# Substitutions in a minibinder against the BPP1579 RCK domain

A phenylalanine lies exposed among glutamines and glutamates on the strands of the target, the RCK C-terminal domain of the uncharacterized Bordetella parapertussis transporter BPP1579.

Target: VPDARALNIPLDQAEILVTNKEVTGRPLKTFRGSELAGQIQLQRVERSGVPLPIGLETTLQKRDVLFVTGLQPAVSKAGEIFGV

Starting 68-residue minibinder, the initial working design: QYYRRFFRGSARFSAEERRSFRETRSALERAVREGVDINDPRQAFRFVRRVMGPNPSFEIFGDPADAQ

The two are predicted to dock like this:
Amino acid sequence: VPDARALNIPLDQAEILVTNKEVTGRPLKTFRGSELAGQIQLQRVERSGVPLPIGLETTLQKRDVLFVTGLQPAVSKAGEIFGV
Amino acid sequence: QYYRRFFRGSARFSAEERRSFRETRSALERAVREGVDINDPRQAFRFVRRVMGPNPSFEIFGDPADAQ
């Protein structure tokens, strides 16, 4: 079989610095109805350099760092939503 | 201050997070072989979730339709 692994899966990992004031103070669950729903995996949030325990009620603050995995278009969109 | 908003491929991901990335990519390669349209991120990640099982990291930005 030809090298099927030559297919380029556009999966990406990124750190996103939270700079958009509009997303701060909202519980993470409120983003489940957003355009990102079902499209991105939030692996970790760091606050002040330390992993933040996260759940549906967790709220973001400016300068939190989101560690995400997703297809490139979804990761780029997350960067636009959470970082300005 | 000129802080970058995000890094792609950042080395700050842990070994476990890098392993999860590789497993997700392998699941997506399987999805392609089975005819899933990976240009549709919801369809793609629905397949990944079915293959890999429940994962809190998917639930934070989960699809409300999955709650029905």
């Amino acid at each position: 079989v030809p090298d099927a692994r030559a297919l380029n899966i556009p999966l990406d990992q990124a750190e996103i610095l939270v700079t958009n004031k509009e997303v701060t103070g909202r519980p993470l669950k409120t983003f489940r109805g957003s355009e990102l729903a079902g499209q991105i995996q939030l692996q970790r949030v760091e606050r002040s350099g330390v992993p933040l325990p996260i759940g549906l009620e967790t709220t973001l603050q400016k300068r939190d760092v989101l560690f995400v995995t997703g297809l490139q278009p979804a990761v780029s969109k997350a960067g636009e939503i959470f970082g300005v | 201050q000129y802080y970058r908003r995000f890094f792609r491929g950042s080395a700050r991901f842990s070994a476990e997070e890098r392993r999860s990335f590789r497993e997700t990519r392998s699941a997506l390669e399987r999805a392609v072989r089975e005819g899933v349209d990976i240009n549709d991120p919801r369809q793609a990640f629905r397949f990944v979730r079915r293959v890999m099982g429940p994962n809190p990291s998917f639930e934070i930005f989960g699809d409300p339709a999955d709650a029905q």

All structures and outcomes here are computed, with no experimental confirmation. Numbered residues belong to the binder unless marked as the target's.

## Lysine in place of Phe6, aspartate in place of Ser57

In the binder's loops, Phe6 contacts target Ala14 and Ile16, while Ser57 hydrogen-bonds to target Gln41 and Leu42. Does binding survive intact?

Prediction: Yes, essentially intact, though the working design stays. Lys6 forms a salt bridge with target Asp12, perhaps offsetting lost packing. Asp57 keeps the backbone bond to target Leu42.

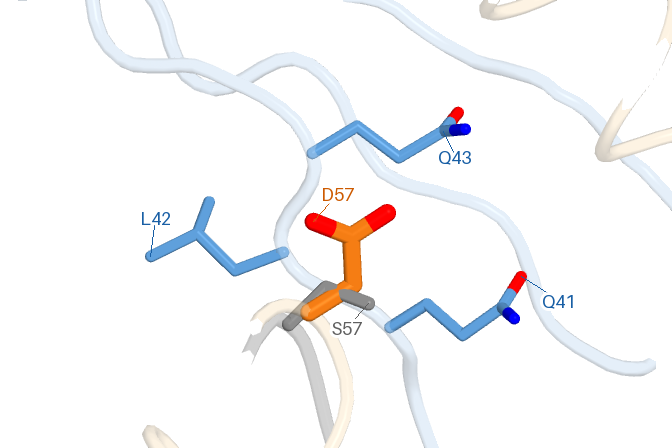
Aspartate (orange) in place of Ser57 (gray), with target Gln41, Leu42 and Gln43 (blue). Each close-up shows one of several predicted models, with close polar atoms joined by dashes; the text goes by what most predictions agree on, which may be fewer bonds.

## Arginine in place of Phe45, glycine in place of Ser57, aspartate in place of Glu59

Phe45, on helix 2, rests against target Leu11, Gln39 and Gly70. Loop residues Ser57 and Glu59 bond to target Leu42 and Arg32, respectively. What verdict describes the binding consequence?

Prediction: Decline. The pose shifts, Arg45 leaves target Leu11, and Gly57 loses its hydrogen bonds. Lost hydrophobic packing and a looser loop may both contribute.

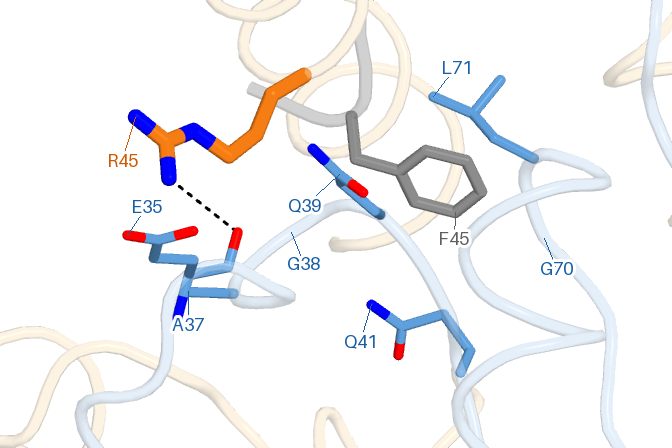
Arginine in place of Phe45, with target Glu35, Gln39 and Gly70.

## Lysine in place of Arg12, isoleucine in place of Phe13, valine in place of Phe21

Loop residues Arg12 and Phe13 meet target Phe67, the arginine also pairing with target Glu15 and Glu46. Phe21, on helix 1, covers target Leu11 through Gln13. Is this mutant stickier?

Prediction: No, far less sticky. Lys12 loses both salt bridges, and Ile13 and Val21 reach only target Gln13. The smaller side chains probably cannot span these strands.

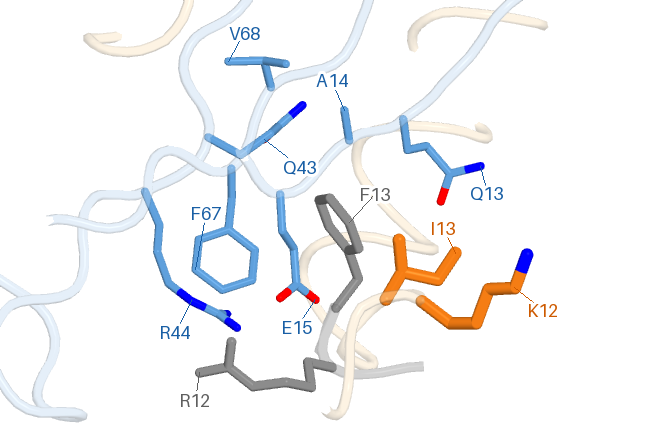
Lysine and isoleucine in place of Arg12 and Phe13, with target Gln13, Glu15 and Phe67.

## Tyrosine in place of Ala44, glutamine in place of Phe61, phenylalanine in place of Asp63

Loop residue Phe61 nestles among target Phe31, Ile40, Leu42 and Phe82, whereas Ala44 and Asp63 hardly make contact. Is binding better, or not?

Prediction: Not. It's worse. The binder shifts, Gln61 leaves the hydrophobic pocket, and Phe63 meets target Leu28 and Leu42, apparently without making up the loss.

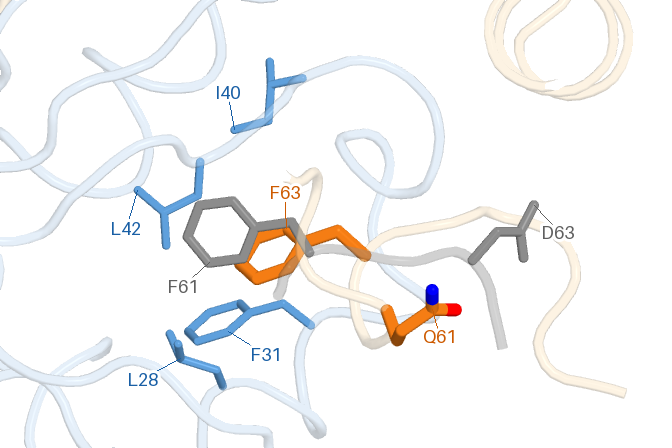
Glutamine and phenylalanine in place of Phe61 and Asp63, old binder overlaid, with target Phe31 and Leu42.

## Alanine in place of Phe13, glycine in place of Phe21, aspartate in place of Phe61

These rings touch target Phe67, Leu11 and Phe31, respectively. Does binding survive their removal?

Prediction: No, it weakens greatly. Losing so much hydrophobic surface is a plausible cause, but the pose is too uncertain to read contacts from.

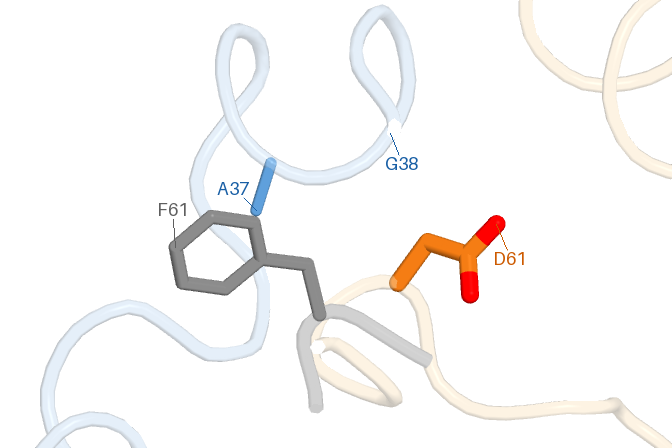
Aspartate in place of Phe61, old binder overlaid, with target Ala37 and Gly38.

## Tyrosine in place of Phe6, asparagine in place of Ser10, glutamine in place of Phe21

Loop residue Ser10 hydrogen-bonds to target Glu15, while Phe6 and Phe21 contact target Ile16 and Leu11, respectively. What is the binding consequence?

Prediction: Negligible. The working design stays. Gln21 leaves target Leu11 but hydrogen-bonds to target Gln43, possibly a fair exchange on this partly polar surface.

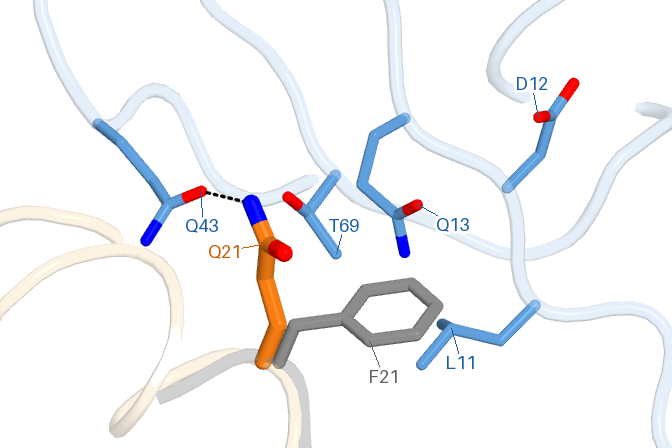
Glutamine in place of Phe21, with target Leu11, Gln13 and Gln43.

## Alanine in place of Arg5, arginine in place of Phe7, asparagine in place of Ser20

The loop backbone at Arg5 and Phe7 bonds to target Leu17 and Glu15. Ser20, on helix 1, grazes target Gln41. Is this mutant stickier?

Prediction: Yes, slightly stickier, and it becomes the working design. Both backbone bonds persist. Asn20 and Thr24 now hydrogen-bond to target Gln41, which may help, although no substitution is tested alone.

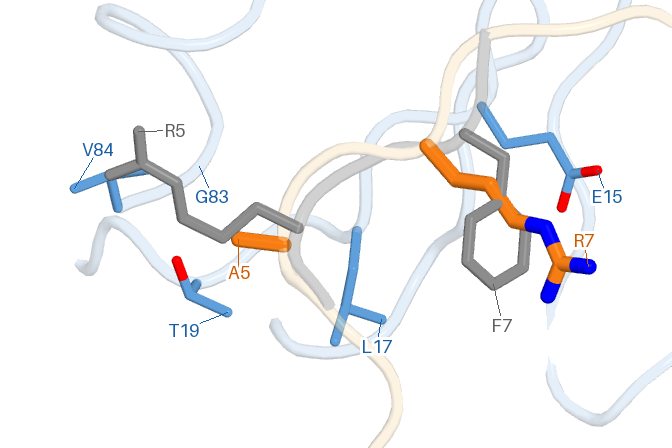
Alanine and arginine in place of Arg5 and Phe7, with target Glu15 and Leu17.

## Tyrosine in place of Glu17, leucine in place of Phe61

Glu17, on helix 1, forms a salt bridge with target Arg44, and Phe61 occupies the hydrophobic pocket. Is binding better, or not?

Prediction: Not better; about unchanged, so the working design stays. Tyr17 trades the bridge for packing and bonds to the target backbone. Leu61 still contacts target Ile40 and Leu42, suggesting that an aliphatic side chain can serve.

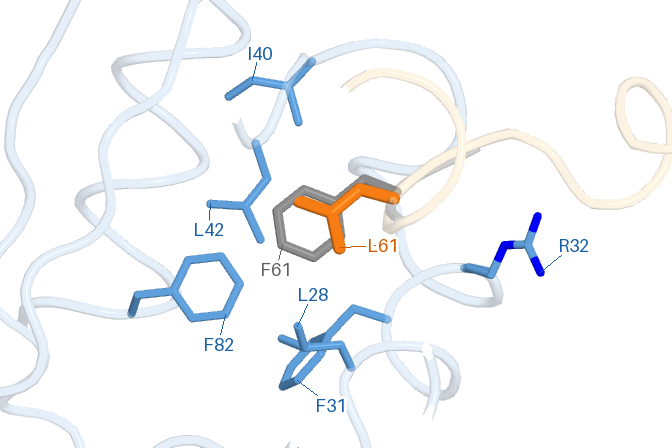
Leucine in place of Phe61, with target Phe31, Ile40, Leu42 and Phe82.

## Tyrosine in place of Phe21, methionine in place of Ile60, arginine in place of Phe61

Phe21 covers target Leu11, while loop neighbors Ile60 and Phe61 share target Leu42. Does binding survive intact?

Prediction: No, it weakens. In a shifted pose, Tyr21 bonds to the backbone of target Leu11, but Met60 and Arg61 largely disengage. The hydrophobic pocket probably disfavors a charge.

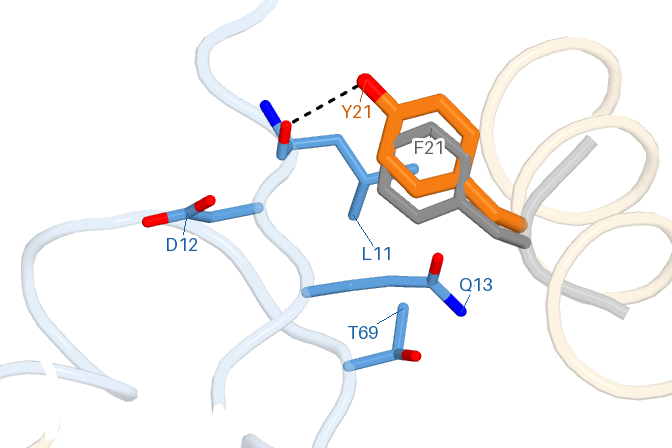
Tyrosine in place of Phe21, with target Leu11, Asp12 and Gln13.

## Alanines in place of Ser57 and Gly62

In the closing loop, Ser57 shares a backbone bond with target Leu42, and Gly62 brushes target Arg32, Ala37 and Gly38. Which word describes the binding consequence?

Prediction: Improvement. Both substitutions enter the working design. Ala57 keeps the bond and adds packing against target Gln41, while Ala62 remains peripheral. The alanines may steady the loop.

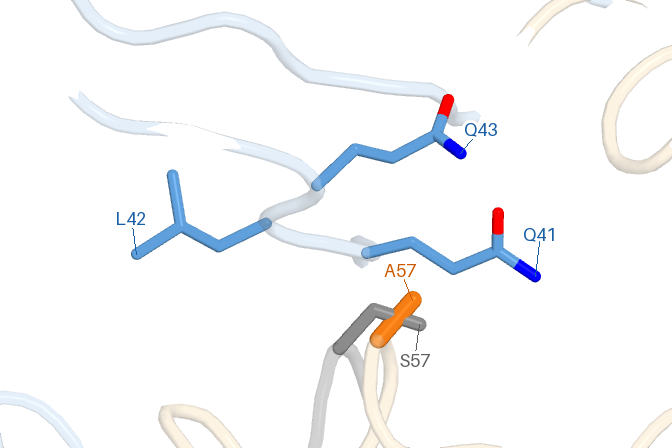
Alanine in place of Ser57, with target Gln41, Leu42 and Gln43.

## Histidine in place of Gln1, aspartate in place of Asn39, alanine in place of Val48

Gln1 and Asn39 sit in loops and Val48 on helix 2, all without lasting target contact. Is this mutant stickier?

Prediction: Yes, stickier, and it becomes the working design. The new residues make no lasting contact either, so the contacts leave this gain unexplained.

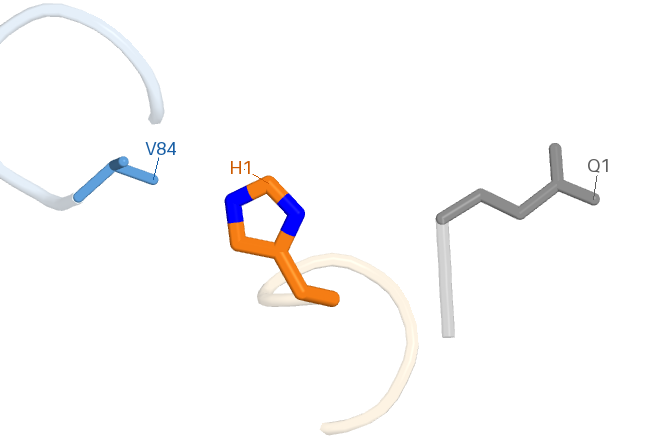
Histidine in place of Gln1, old binder overlaid, with target Val84.

## Proline in place of Tyr2, aspartate in place of Ala11, glutamate in place of Phe45

Loop residues Tyr2 and Ala11 lack stable partners, whereas Phe45 contacts target Leu11, Gln39, Ile40, Gln41 and Gly70. Is binding better, or not?

Prediction: Not. It's far worse. Pro2 reaches target Val84, but Glu45 retains only target Gln39. A carboxylate likely suits this partly hydrophobic patch poorly.

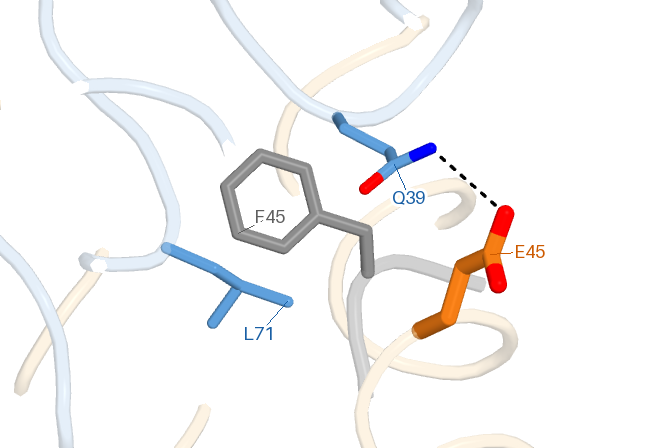
Glutamate in place of Phe45, with target Gln39 and Leu71.

## Threonine in place of Tyr2, histidine in place of Phe58, aspartate in place of Ile60

Among these loop residues, Tyr2 is unengaged, Phe58 touches target Gln41, and Ile60 contacts target Leu28, Leu42, Gly55 and Leu56. Is this mutant stickier?

Prediction: No, much less sticky. His58 hydrogen-bonds to target Gln41 as Asn20 and Thr24 let go. Asp60 meets target Lys29 but keeps only one of the three leucines. Either disruption could contribute.

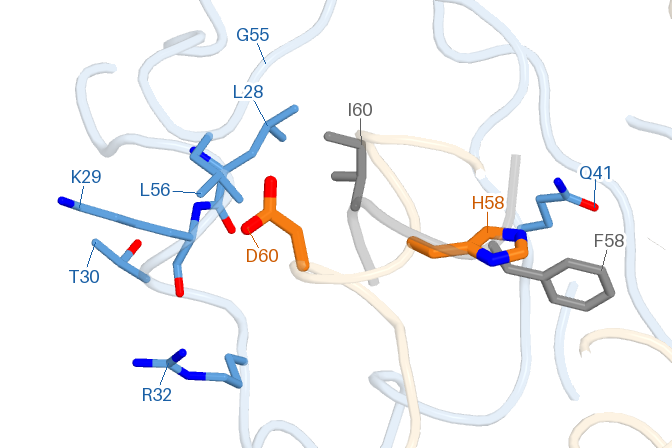
Histidine and aspartate in place of Phe58 and Ile60, with target Leu28, Lys29 and Gln41.

## Leucine in place of Tyr2, valine in place of Asn20, proline in place of Ala57

Tyr2 has no stable partner, Asn20 hydrogen-bonds to target Gln41, and Ala57 bonds through its backbone to target Leu42. Does binding survive intact?

Prediction: No, it weakens sharply. Both bonds vanish, probably because valine lacks a polar side chain and proline lacks a backbone amide hydrogen.

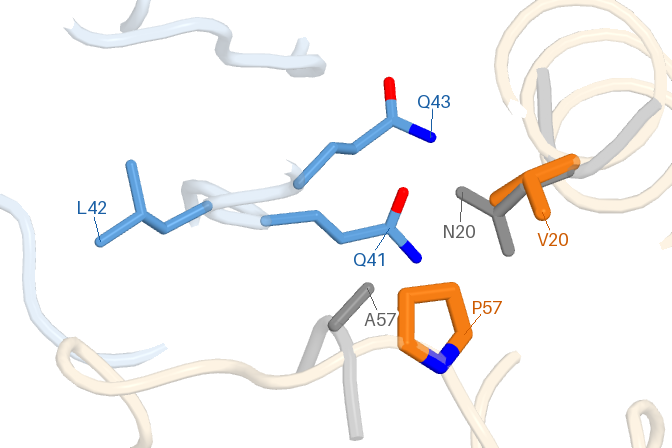
Valine and proline in place of Asn20 and Ala57, with target Gln41, Leu42 and Gln43.

## What this target wants

The best design, predicted to bind far better than the start, carries His1, Ala5, Arg7, Asn20, Asp39, Ala48, Ala57 and Ala62: HYYRAFRRGSARFSAEERRNFRETRSALERAVREGVDIDDPRQAFRFARRVMGPNPAFEIFADPADAQ

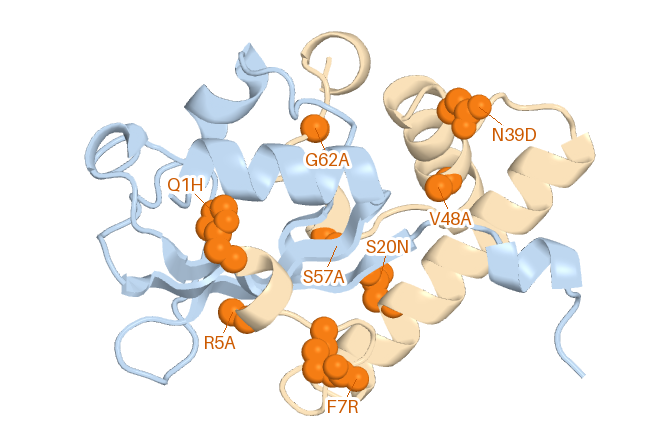
The final complex, target pale blue and binder pale orange, with substituted side chains as orange spheres.

Because the substitutions come in groups, lessons about single positions are inferences. The predictions favor hydrophobic anchors: phenylalanine at binder position 45, isoleucine at 60, and phenylalanine or leucine at 61. Along the target's strands, they favor Arg12 beside the glutamates, Phe13 against target Phe67, and phenylalanine or possibly glutamine at binder position 21. They also favor Asn20 bonding to target Gln41, and Ala57 keeping its backbone bond to target Leu42.

They disfavor charges at binder positions 45, 60 and 61, glutamine at 61, glycine or proline at 57, and shrinking several strand-facing side chains together.